# Tuning a nanobody against a Rhodobacterales globin

The target was a globin domain-containing protein from Rhodobacterales.

Target sequence: MTDPIATIRRTWALAAAAPEDTARVFYSTLFRVNPESQALFRNDLDAQGDKLMETLGFIVDNLENEEALMVAARDLAIRHVAYGVKAEDYDSVGFALIATLETLLGSEFDAEARATWIEVYGTLSKAMIEAAYPA

Starting nanobody, numbered sequentially along the chain: QVQLVESGGGLVQAGGSLRLSCAASGRTSNIKSMGWFRQAPGKEREFVAVVYWSLSETDYAHSVKGRFTISRDNAKNTVYLQMNSLKPEDTAVYYCAVRTLQRGLTLKTYWGQGTQVTVSS

All structures and binding effects described here were computed, not measured.

## 1. S54R

The predicted effect of S54R on binding was strongly negative. Ser54, in the nanobody's CDR2 loop, only grazed the target's Ile118 and Gly122, yet the arginine mutant could not be placed reliably on the target. The site may have had too little room for a long, charged side chain.

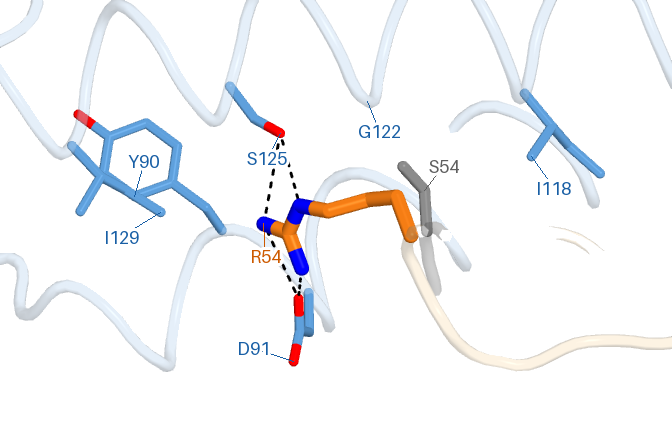
S54R near Asp91, Ile118 and Gly122, with the old side chain in gray, the new one in orange and target residues in blue. The close-ups each come from a single predicted structure, whose polar contacts are dashed; only those that persist from model to model count as bonds in the text.

## 2. L55S

With L55S introduced, modelled binding weakened sharply. Leu55 in CDR2 had nestled among the target's Asp91, Gly94, Ile118 and Tyr121, whereas the mutant had no dependable binding mode. A small, polar serine probably could not replace leucine's hydrophobic bulk.

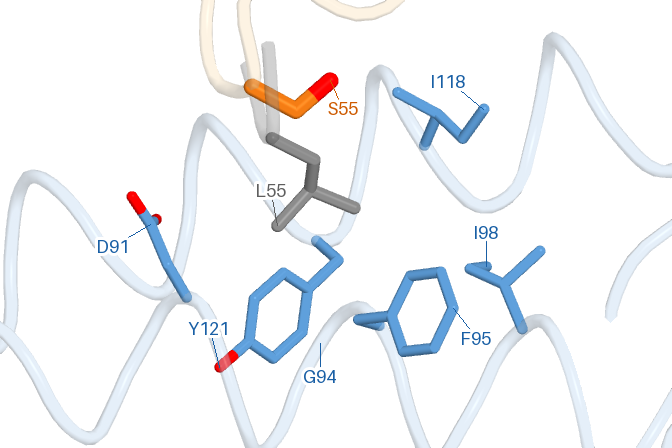
L55S overlaid on the template's pose, beside target residues Asp91, Gly94, Ile118 and Tyr121.

## 3. E57Y

The binder bearing E57Y was predicted to engage the target about as tightly as the template, the best design so far. Glu57 in CDR2 had formed a salt bridge with the target's Arg114 and touched its Ile118. Tyrosine gave up the bridge, kept Ile118 and reached the target's Phe95 and Ile98. The trade appeared even and was not kept.

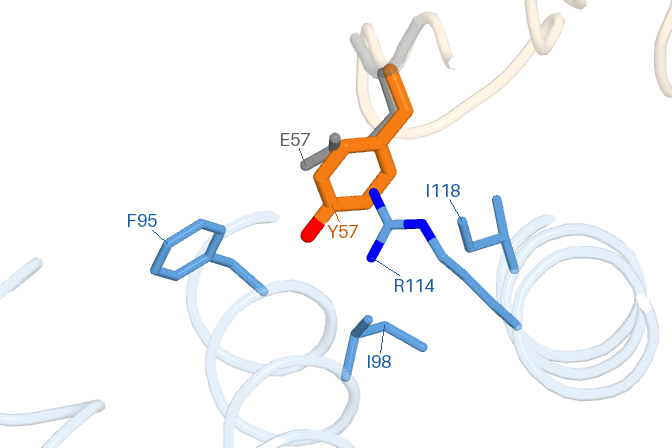
E57Y with target residues Phe95, Ile98, Arg114 and Ile118.

## 4. L107S

Where L107S was made, computed affinity fell steeply. Leu107 in CDR3 had rested against the target's Pro4, Thr116 and Glu119, and with serine no convincing complex emerged. Even polar residues offer carbon surfaces to pack against, and serine was probably too small to cover them.

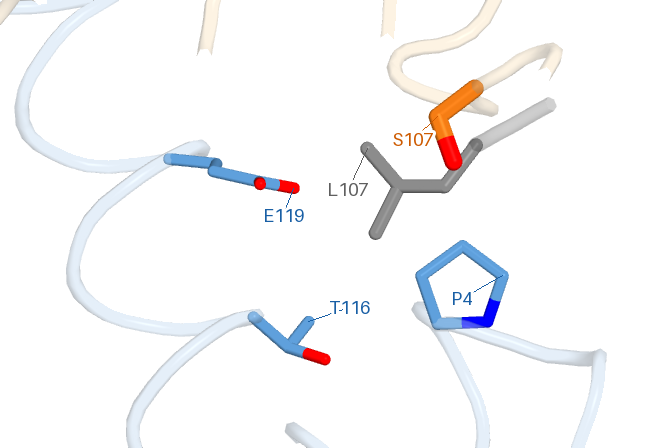
L107S with target residues Pro4, Thr116 and Glu119.

## 5. D59P

Taken alone, the D59P mutant was expected to bind far less tightly than the template. Asp59 in CDR2 had lain against the target's Arg114 and formed a salt bridge with it, while the mutant's position on the target was uncertain. Proline removes the charge and constrains the backbone, and either could have been responsible.

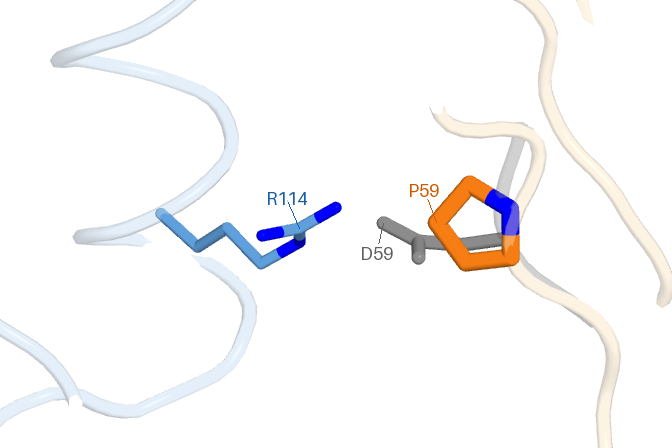
D59P overlaid on the template's pose, beside the target's Arg114.

## 6. E57L

Swapping in E57L left the nanobody a stronger predicted binder, and this mutant became the template. Leucine lost the salt bridge to the target's Arg114 but stayed against its Ile118. A compact nonpolar side chain may have suited this hydrophobic patch, though the contacts alone did not explain why it beat tyrosine, which reached further.

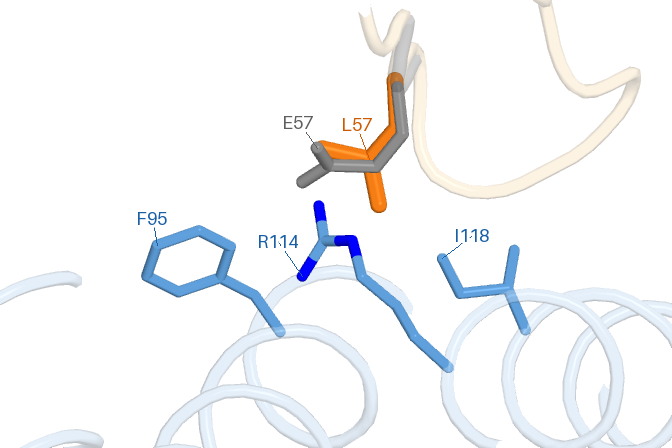
E57L with target residues Phe95, Arg114 and Ile118.

## 7. S33G

The computed effect of S33G on binding was heavily negative. Ser33 in CDR1 had made a hydrogen bond to the target's Glu119, whereas glycine made no lasting contact. Losing the hydroxyl probably mattered, and glycine may also have loosened the loop.

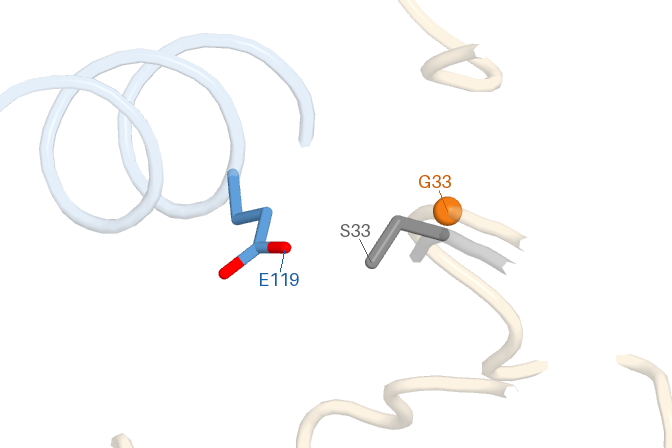
S33G with the target's Glu119.

## 8. L105F

When L105F was introduced, predicted binding improved, and the mutation joined E57L in the template. Leu105 in CDR3 had touched the target's Ile5 and Leu63. Phenylalanine kept Leu63 and exchanged Ile5 for the target's Glu66, Leu69 and Val120, suggesting that the broad ring filled this largely hydrophobic site more fully.

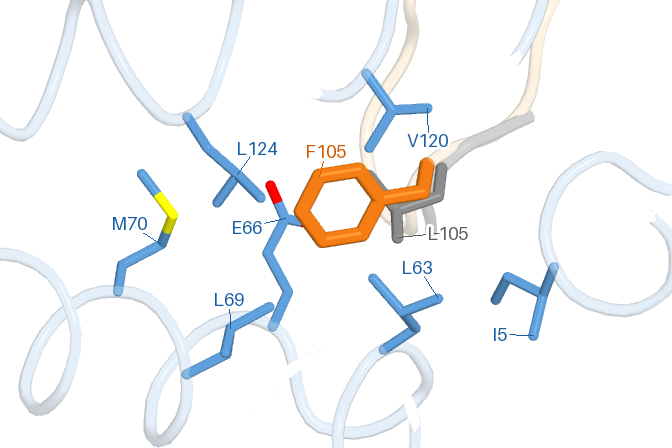
L105F with target residues Ile5, Leu63, Glu66, Leu69 and Val120.

## 9. L101M

The binder bearing L101M was modelled as engaging the target more tightly than the template, so this mutation was also carried forward. Leu101 in CDR3 had leaned on the target's Thr123, and methionine added the neighbouring Val120. Its longer, unbranched side chain probably supplied the extra reach.

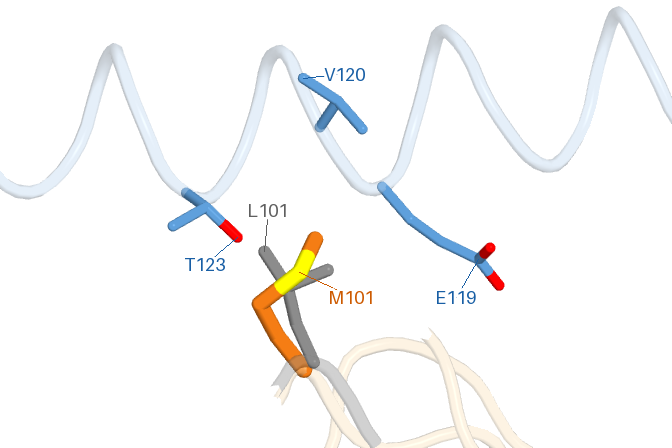
L101M with target residues Glu119, Val120 and Thr123.

## 10. Y52M

Where Y52M was made, predicted affinity dropped sharply. At this CDR2 position, methionine met the same target residues as tyrosine: Ala115, Ile118 and Glu119. Elsewhere, the binder's Leu55, Asp59 and Arg99 lost packing against the target's Tyr121, Arg114 and Glu119, respectively. New contacts from the binder's Met101 and Phe105 did not compensate. The aromatic ring may have braced the surrounding interface in a way a flexible chain could not.

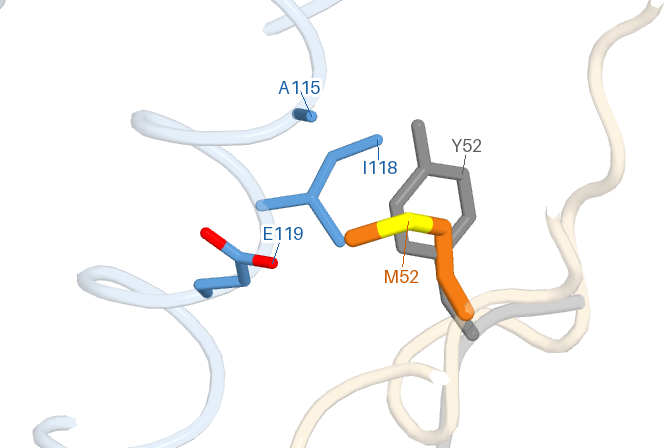
Y52M with target residues Ala115, Ile118 and Glu119.

## 11. S33R

On its own, S33R was expected to make binding weaker than the template's. Arginine replaced serine's hydrogen bond to the target's Glu119 with a salt bridge. Despite some gains elsewhere, the binder's Tyr52, Asp59 and Leu107 lost packing against the target's Glu119, Arg114 and Thr116, respectively. The charge was complementary, but the bulk probably disturbed the fit.

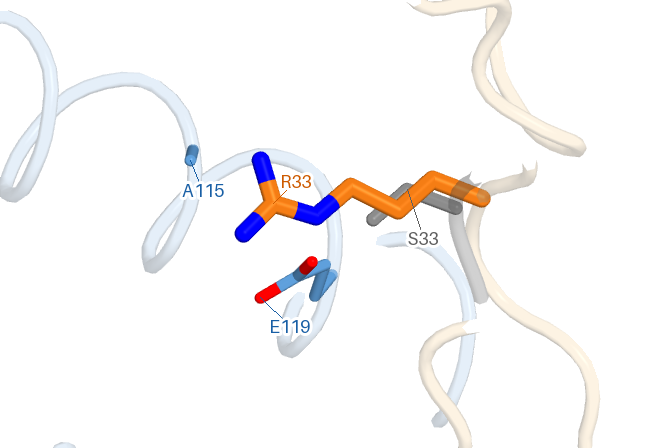
S33R with target residues Ala115 and Glu119.

## 12. L107Y

Swapping in L107Y left a roughly equal predicted binder, and the template stayed as it was. Like leucine, tyrosine touched the target's Pro4 and Glu119, but it traded Thr116 for Thr2 and hydrogen-bonded to Glu119. Set beside the serine mutant, this suggested that the position needed bulk more than one exact shape.

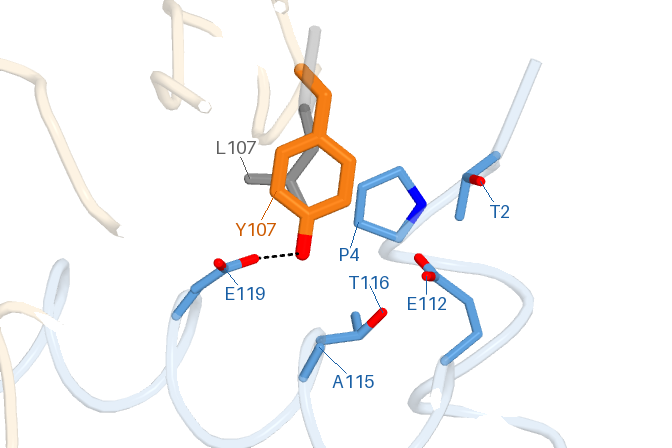
L107Y with target residues Thr2, Pro4, Thr116 and Glu119.

## 13. K108V

The modelled effect of K108V on binding was about neutral, and it was not kept. Lys108 in CDR3 had touched the target's Met1, while valine found no consistent partner. That contact at the tip of the target chain probably contributed little.

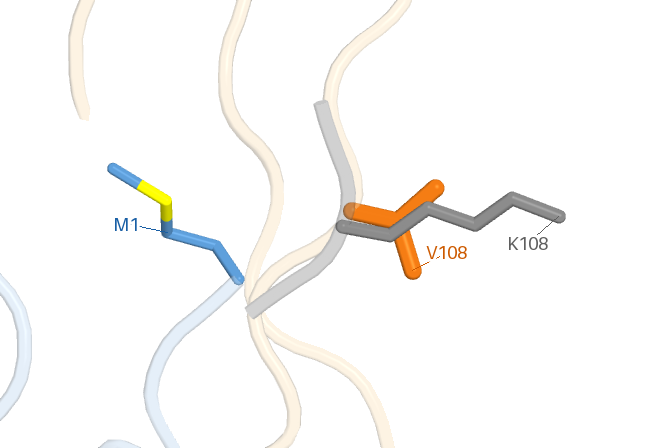
K108V with the target's Met1.

## 14. K32R

With K32R introduced, predicted binding stayed about the same, so the template retained lysine. Both side chains at this CDR1 position lay against the target's Glu119. Lysine hydrogen-bonded to the target's Thr123 and arginine to the backbone of its Gly122, apparently an equivalent arrangement.

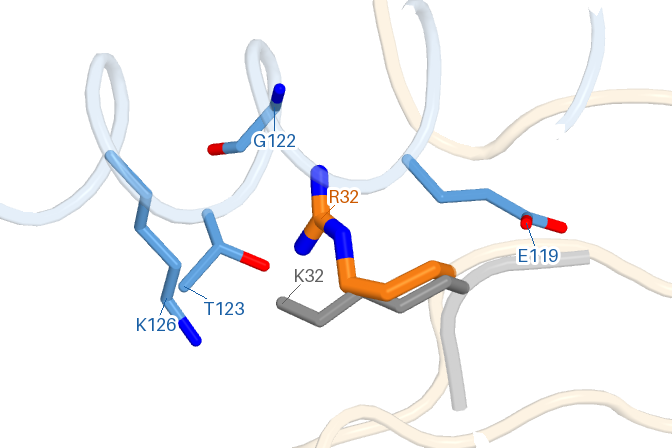
K32R with target residues Glu119, Gly122 and Thr123.

## 15. Y52F

The binder bearing Y52F was computed to engage the target about as tightly as the template, which it did not replace. Phenylalanine preserved tyrosine's contacts with the target's Ala115, Ile118 and Glu119, suggesting that the ring mattered more than the hydroxyl. The binder's Asp59 and Arg99 lost the same packing as in Y52M, so those losses alone were unlikely to explain methionine's result.

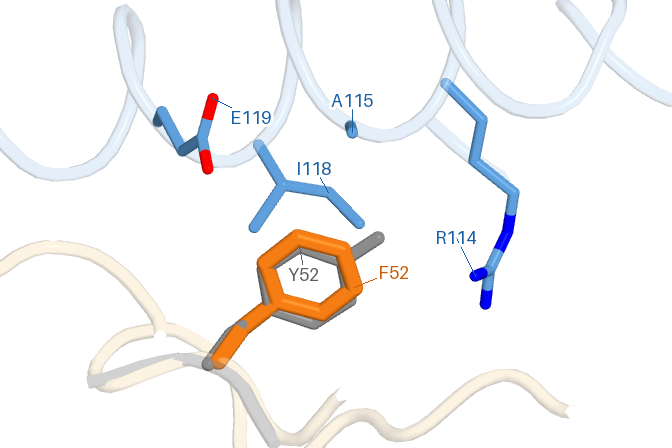
Y52F with target residues Arg114, Ala115, Ile118 and Glu119.

## What this target wants from a binder

The best design carried E57L+L101M+L105F and was predicted to bind far better than the start, with a confidently modelled interface.

Final sequence: QVQLVESGGGLVQAGGSLRLSCAASGRTSNIKSMGWFRQAPGKEREFVAVVYWSLSLTDYAHSVKGRFTISRDNAKNTVYLQMNSLKPEDTAVYYCAVRTMQRGFTLKTYWGQGTQVTVSS

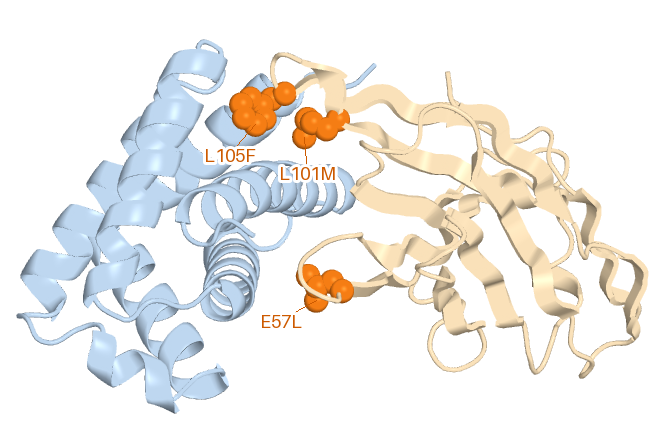
The final complex, with the target in pale blue, the binder in pale orange and its Leu57, Met101 and Phe105 side chains as orange spheres.

The predictions favored hydrophobic packing against the target's helices. In the binder's CDR2, that meant an aromatic ring at 52 and leucines at 55 and 57, all gathered around the target's Ile118. In CDR3, it meant methionine at 101 and phenylalanine at 105 beside the target's Val120, plus a sizeable side chain at 107.

They also favored keeping polar partners for the target's charges: the binder's Ser33 for Glu119 and its Asp59 for Arg114. The binder's Arg99 formed salt bridges with the target's Glu112 and Glu119, but was never varied. Binder positions 32 and 108 tolerated the mutations tried.

The binder changes to avoid, by these predictions, were serine at 55 or 107, arginine at 33 or 54, glycine at 33, proline at 59 and methionine in place of the ring at 52.